# Fitting a helical minibinder to ribosomal protein bL21

The target is bL21, a protein of the bacterial large ribosomal subunit. Everything here is computed: the structures are models, and changes in binding are predicted rather than measured.

Target sequence: MYAVIRIGGEQHLVRNEDVIQARKMTFAEGEKIKIDDVLLLCDGDEVSVGRPNLQGVSVDAEVRGHGKEKKIVVFKKKRRKGYSRKTGHRQQFTEIKILKIKGEVKDGS

The starting binder, 73 residues long: GEEEEEERKELIKQIIKLGIKIMLKGFDKFEEKVRKKMKDEEEAEKKIEKQRKFLLSLISKAIEIINELEEDQ

A model of the two together, with the target as the first chain:
Amino acid sequence: MYAVIRIGGEQHLVRNEDVIQARKMTFAEGEKIKIDDVLLLCDGDEVSVGRPNLQGVSVDAEVRGHGKEKKIVVFKKKRRKGYSRKTGHRQQFTEIKILKIKGEVKDGS
Amino acid sequence: GEEEEEERKELIKQIIKLGIKIMLKGFDKFEEKVRKKMKDEEEAEKKIEKQRKFLLSLISKAIEIINELEEDQ
Repeated sequence: MYAVIRIGGEQHLVRNEDVIQARKMTFAEGEKIKIDDVLLLCDGDEVSVGRPNLQGVSVDAEVRGHGKEKKIVVFKKKRRKGYSRKTGHRQQFTEIKILKIKGEVKDGS
Repeated sequence: GEEEEEERKELIKQIIKLGIKIMLKGFDKFEEKVRKKMKDEEEAEKKIEKQRKFLLSLISKAIEIINELEEDQ
């Protein structure tokens, strides 16, 4: 079972038990959250698409922690520009575990 | 007529949904194959994640197309 959810303006393709990284959120580590901004559900043979959201579908998840991505070192073989040396900025993220995708009512068609 | 146009839009949506289903089933098999073949678990996970992001981009566009068909006016 797959779902496309939207968190913080980003979309994610998820299954039960997946761990994803989303833009940093203000929820505490260990906090359980419910995501109801679900754009698509695929339950085996049926695909339902929301307009823009599916009703009756939600995703239970748990915040596993927050962090920053590693800086990408400027390593280059050769490009003199574009990677400038100071490299990217470190993006903050919230790691979230998908506990259960709930809902099935809208089969759609 | 107007009914023919609605039937055509519905057919297009069904074809797109079928494509999404096929891609997701294909991703399950791709993931299984990559985990079986690749020795380095970290590299396998990177390859699987790259494919997942690619599929998400395609599915996101498909969702937009379906929603545009519903809003066309």

The target's site combines strand residues, including Y2, V4, Q11, L13, L40, C42, V47 and V49, with loop residues such as R15, D45 and G50 to P52. The binder meets it with two helices. Each step makes swaps in the incumbent, the best design so far, and is compared with it.

## Around target Y2 and L13

Problem: What do R52->K and I59->V, both in the binder's helix 2, do?

Solution: The pair is predicted to be tolerated, and the starting design remains the incumbent. K52 reproduces the arginine's contacts, including a hydrogen bond to the backbone of target L13 and a salt bridge to target D18. The smaller V59 leaves target L13 and only grazes target V4 and L40, at little apparent cost.

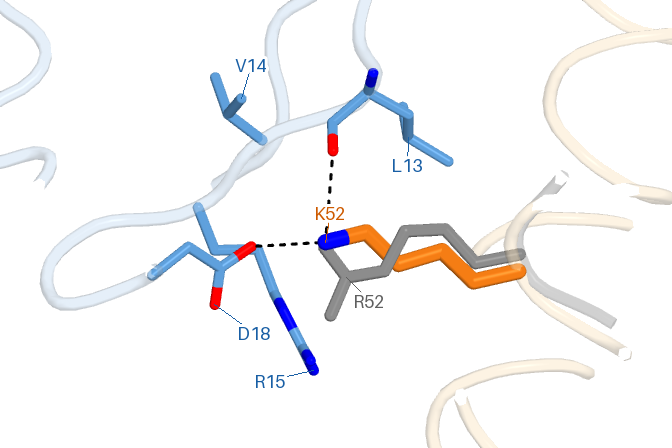
R52->K beside target L13, R15 and D18, with old side chains gray, new ones orange and target residues blue in the close-ups. Dashes in these pictures mark polar contacts in a single prediction; the text follows the consensus of the predictions, so the two can differ.

Problem: How does L24->P in helix 1 fare alongside R52->A?

Solution: This variant is expected to be a much weaker binder. P24 keeps target Y2 but loses L13 and C42, while A52 makes no lasting contact. Binder F27 also leaves target Y2, and binder D28 loses its hydrogen bond there. Proline may distort the helix, though either swap could be costly.

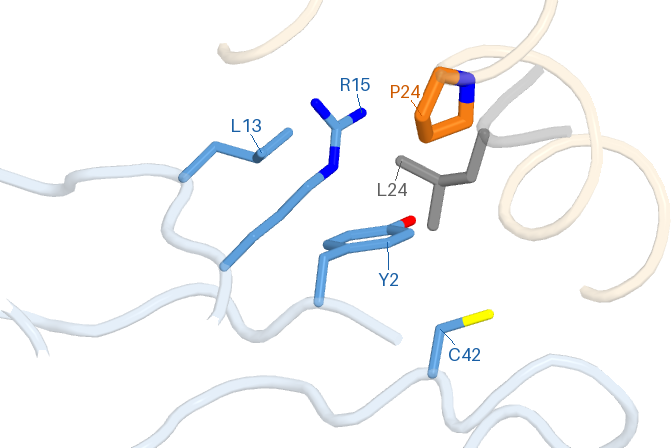
L24->P with target Y2, L13, R15 and C42.

Problem: What about K17->E and L24->M, both in helix 1?

Solution: The design is predicted to bind more weakly. E17 still rests against target V47, but M24 reaches only target Y2 and C42, missing L13. Branched leucine may fit this hydrophobic patch better, although the charge reversal at binder position 17 could also matter.

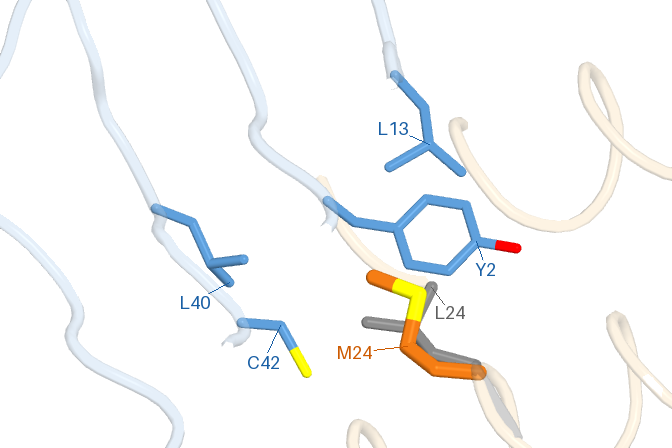
L24->M with target Y2, L13, L40 and C42.

Problem: What follows from E10->Y in helix 1 and R52->P?

Solution: Together they are predicted to be harmful. Binder position 10 has no steady target contact with either side chain. P52 merely brushes target L13, giving up the hydrogen bond and the salt bridge to target D18, which is the likelier source of the loss.

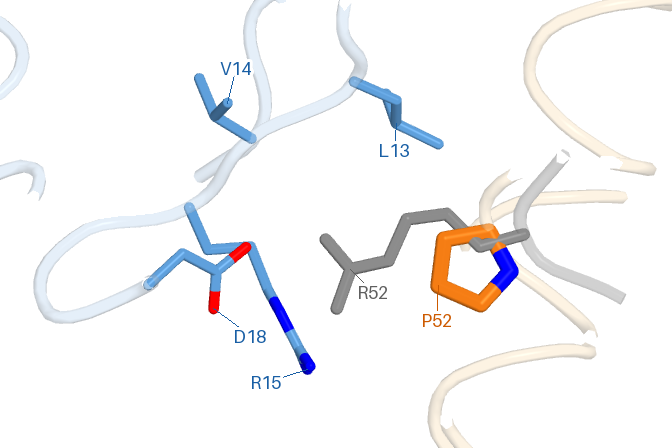
R52->P with target L13, V14, R15 and D18.

## The target's loops and the strands beside them

Problem: What happens with N67->R and E70->R, near the end of helix 2?

Solution: The pair is predicted to be advantageous and becomes the incumbent. Binder N67 donated a hydrogen bond to the backbone of target G50; R67 instead bonds to the backbone of P52 and lies against that residue. R70 trades a salt bridge with target R51 for hydrogen bonds to the backbone of target V49 and G50, while touching V49 and R51. Arginine's long reach and multiple donors suit exposed carbonyls, apparently enough to offset the like charge of target R51.

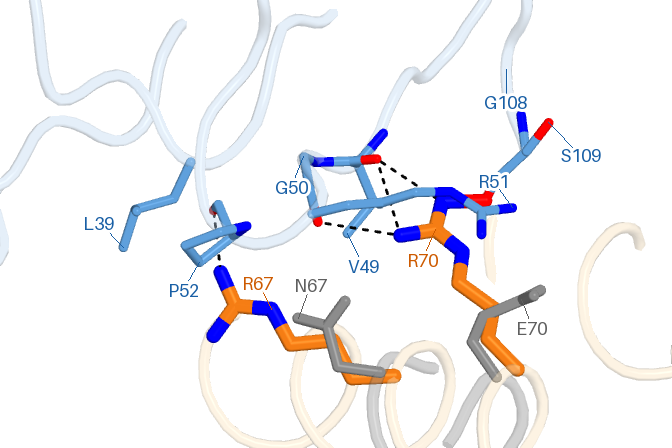
N67->R and E70->R with target V49, G50, R51 and P52.

Problem: How do K21->Q in helix 1 and L56->K in helix 2 compare with this incumbent?

Solution: They are predicted to be damaging. Q21 moves a backbone hydrogen bond from target D45 to G44. K56 retains target Q11, H12 and L13 but loses V4, and putting a charge on this partly hydrophobic surface may be the greater cost.

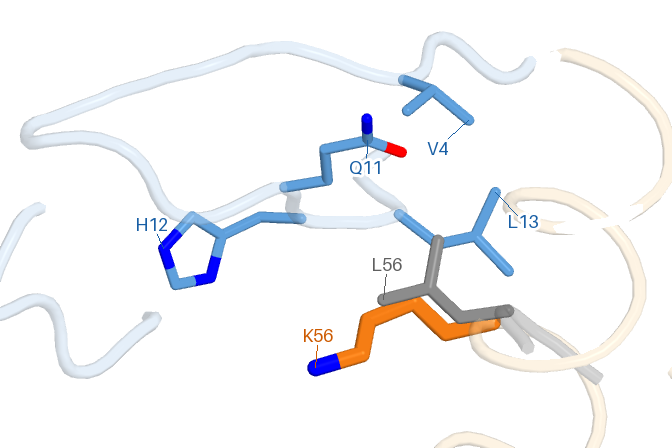
L56->K with target V4, Q11, H12 and L13.

Problem: What comes of K21->A and, in helix 2, E71->A?

Solution: This design is predicted to bind more tightly, so both swaps carry forward. A21 still touches target D45, though without the hydrogen bond. Meanwhile binder K25 gains a salt bridge to D45, and binder K17 bonds to the backbone of target S109. Position 71 has no steady contact before or after. The smaller residue at 21 may make room for K25, and alanine favors helices, but neither swap is isolated.

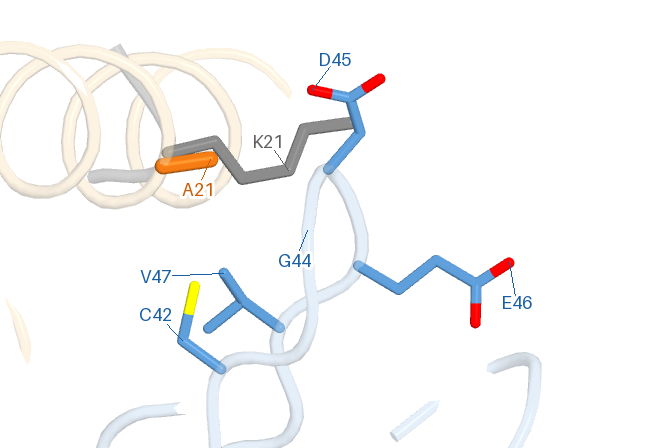
K21->A with target C42, G44, D45 and V47.

Problem: What is the effect of L24->F with L56->A?

Solution: The result is expected to be a weaker binder. F24 keeps the leucine's partners and adds target L40. A56, however, loses target V4 and H12 and scarcely reaches Q11 and L13. Binder I59 also loses target L13, and binder S60 its bond to target Q11. The gap at 56 plausibly outweighs anything phenylalanine adds.

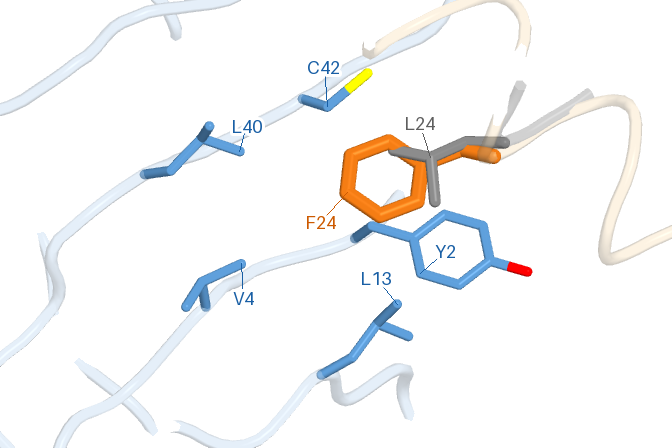
L24->F with target Y2, L13, L40 and C42.

Problem: How do I66->K and R67->K in helix 2 fare?

Solution: They are predicted to be very damaging. K66 still meets target V49, now bringing a charge to a hydrophobic partner. K67 has no stable contact, and binder R70 loses its bonds to target V49 and G50. The arginines' hold on this stretch seems to depend on their neighbors.

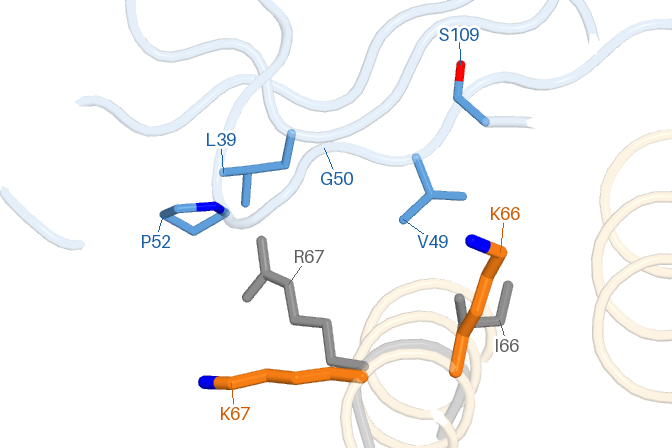
I66->K and R67->K with target V49, G50 and P52.

Problem: What do F27->A in helix 1 and R70->M do?

Solution: The pair is predicted to be harmful. A27 hardly reaches target Y2, which the phenylalanine ring leaned against. M70 touches target R51 and S109, but its side chain cannot donate the arginine's hydrogen bonds. Binder R67 picks up target G50, apparently without making up the difference.

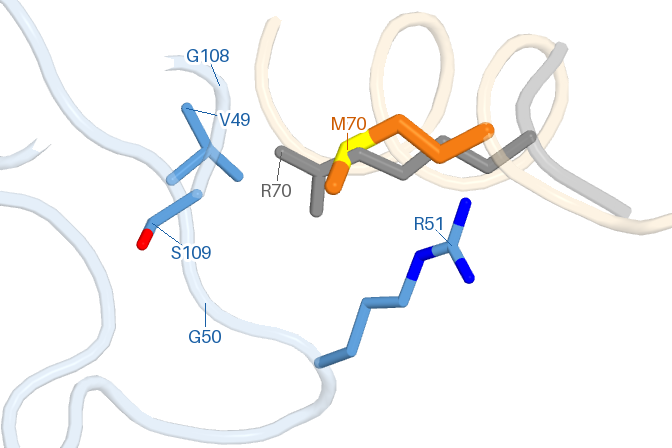
R70->M with target V49, G50, R51 and S109.

## Across the target's strands

Problem: What happens with A21->M and L24->D in helix 1?

Solution: The variant is predicted to bind far more weakly. It cannot be placed reliably on the target, so its contacts are unknown. Burying an aspartate where leucine met target Y2, L13 and C42 is the likely problem, though methionine might also crowd target D45.

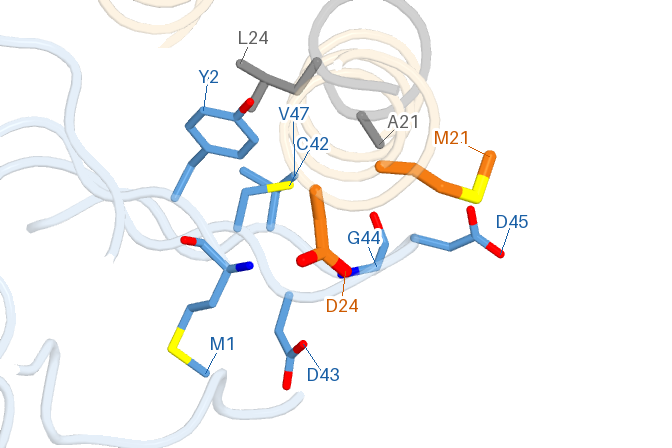
A21->M and L24->D, laid onto the incumbent's pose, near target Y2, C42 and D45.

Problem: What about I20->G and E31->D in the same helix?

Solution: These are predicted to be highly damaging, and the binder shifts position. I20 covered target L40 and V47, whereas G20 only skims target Y2. The shorter D31 loses the salt bridge to target R15. Binder I16 and K13 take over target L40 and V47, but seem to be poor replacements.

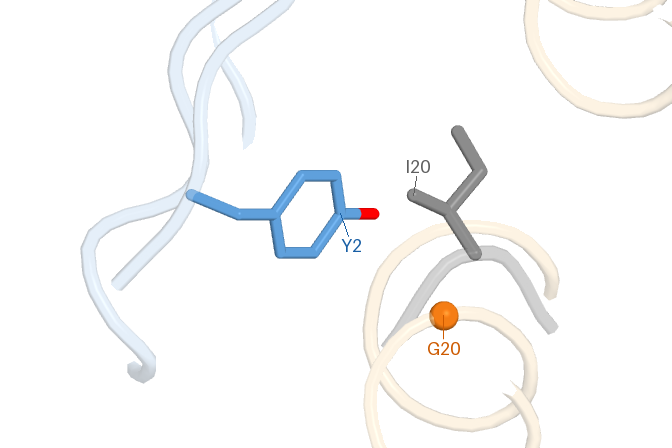
I20->G near target Y2, with the old binder laid onto the new pose.

Problem: How do L56->V and S60->L in helix 2 turn out?

Solution: They are predicted to be harmless, and the incumbent stays. V56 keeps only target L13, while L60 replaces a hydrogen bond to target Q11 with nonpolar contact. The larger residue may compensate for the smaller one a helical turn away.

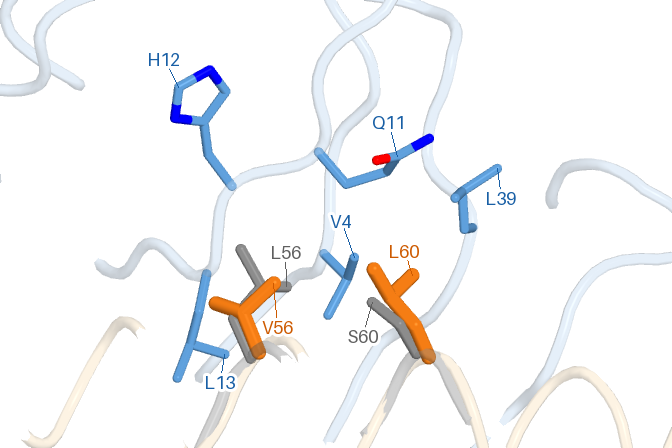
L56->V and S60->L with target V4, Q11, H12 and L13.

## Target L13, R15 and the V49 to P52 stretch

Problem: What follows from L55->T and R70->K in helix 2?

Solution: The design is expected to be a weaker binder. T55 sits more firmly against target L13 than leucine did. K70 touches target R51 but loses both backbone partners, V49 and G50, even as binder R67 picks up G50. Positive charge alone seems insufficient here.

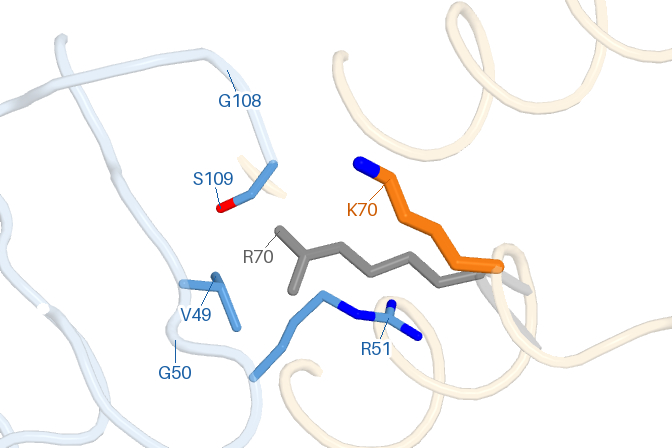
R70->K with target V49, G50, R51 and S109.

Problem: What is the effect of E31->K with I59->R?

Solution: The pair is predicted to be severely harmful, and no trustworthy binding arrangement emerges. In the incumbent's pose, K31 would face positive target R15, and R59 would bring a charge to the hydrophobic surface around target L13. Either could be responsible.

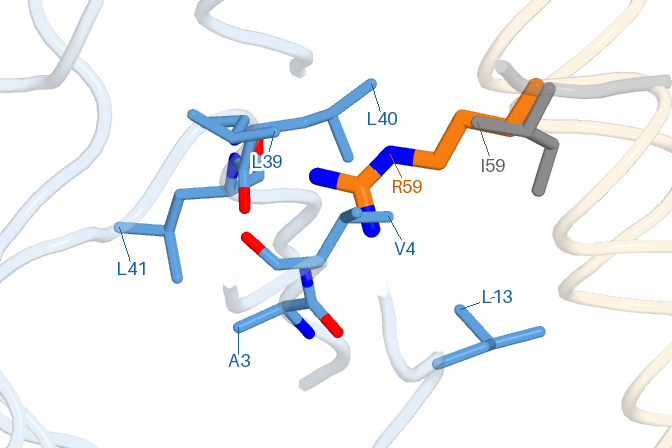
I59->R, laid onto the incumbent's pose, near target V4, L13 and L40.

Problem: How does I59->W fare with R67->K?

Solution: This variant is predicted to bind much more weakly. W59 keeps the contact with target L13 but gains none for its bulk. K67 again lets go of target P52, and binder R70 no longer lies against target V49. Both variants containing K67 fare badly, which implicates that swap without isolating it.

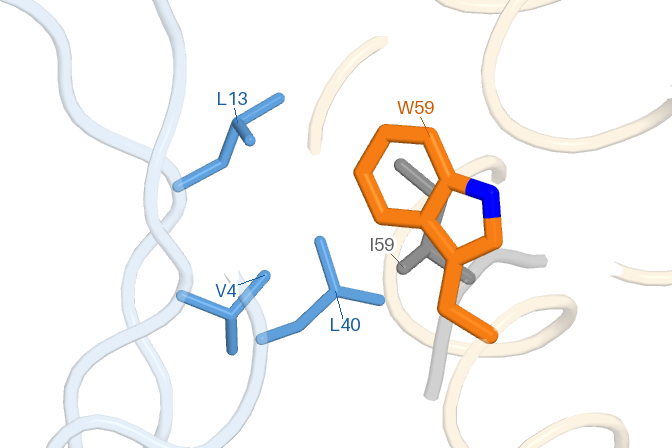
I59->W with target V4, L13 and L40.

Problem: What comes of K17->I and R70->Q?

Solution: They are predicted to be strongly damaging. I17 keeps target V47 but cannot bond to the backbone of S109. Q70 forms hydrogen bonds with target R51 while abandoning V49 and G50. As with methionine and lysine, contact with R51 does not appear to replace those backbone bonds.

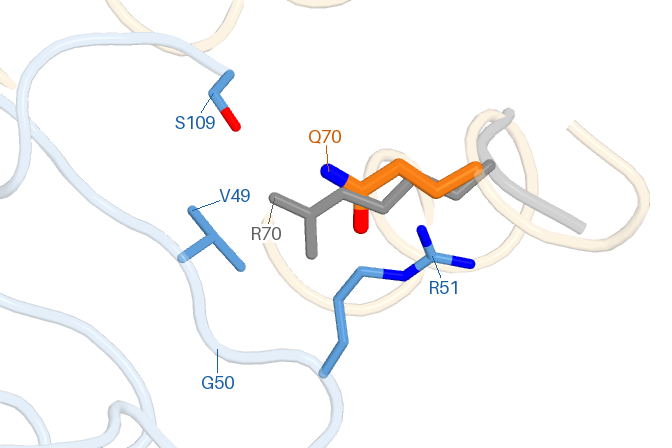
R70->Q with target V49, G50, R51 and S109.

Problem: What do F27->I and E31->Q in helix 1 do?

Solution: The design is predicted to bind more weakly. I27 still touches target Y2, but binder D28 no longer rests against that ring. Neutral Q31 loses the salt bridge to target R15, suggesting that glutamate's charge matters as well as its length.

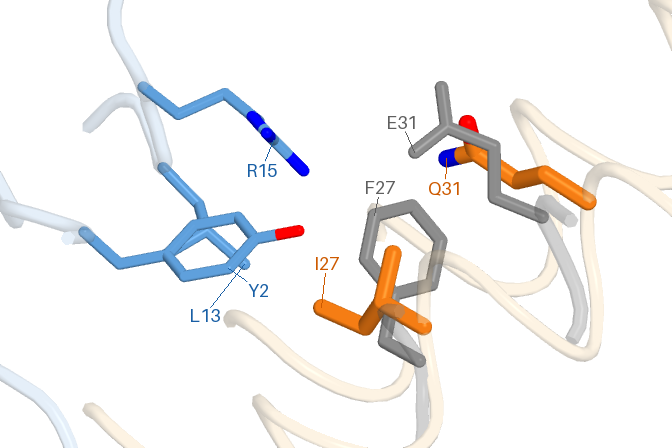
F27->I and E31->Q with target Y2, L13 and R15.

## The interface as a whole

The best design carries N67->R, E70->R, K21->A and E71->A. It has a confidently modelled interface and is predicted to bind far more tightly than the starting design.

Final sequence: GEEEEEERKELIKQIIKLGIAIMLKGFDKFEEKVRKKMKDEEEAEKKIEKQRKFLLSLISKAIEIIRELRADQ

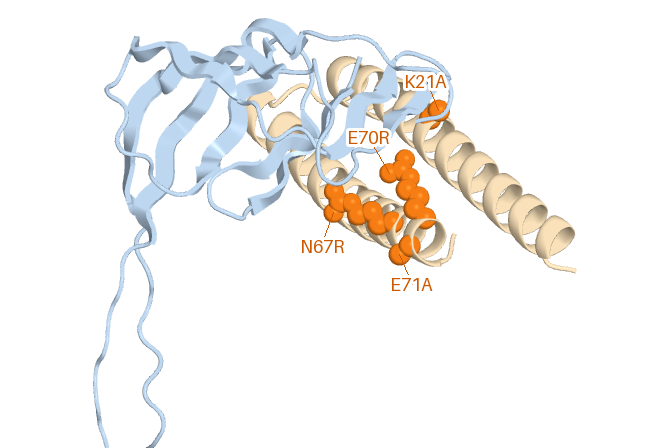
The final complex, with the target pale blue, the binder pale orange and side chains changed from the start as orange spheres.

Because the swaps came in pairs, preferences at single positions are inferences. The predictions favor a hydrophobic center: binder I20, L24, F27, L56, I59, I63 and I66, covering target Y2, V4, L13, L40, C42, V47 and V49. Valine is tolerated at 59, and at 56 when leucine occupies 60.

Around that center, they favor arginines at binder positions 67 and 70 for the backbone of target V49, G50 and P52. Binder D28 and E31 supply acids for target R15, and arginine or lysine at 52 reaches target L13 and D18. A small residue at 21 goes with binder K25 pairing with target D45, while binder K17 holds target V47 and S109.

The predictions argue against charges in the hydrophobic center, cutting its side chains down to alanine or glycine, prolines in the contacting helices, and treating lysine as a substitute for arginine at 67 or 70.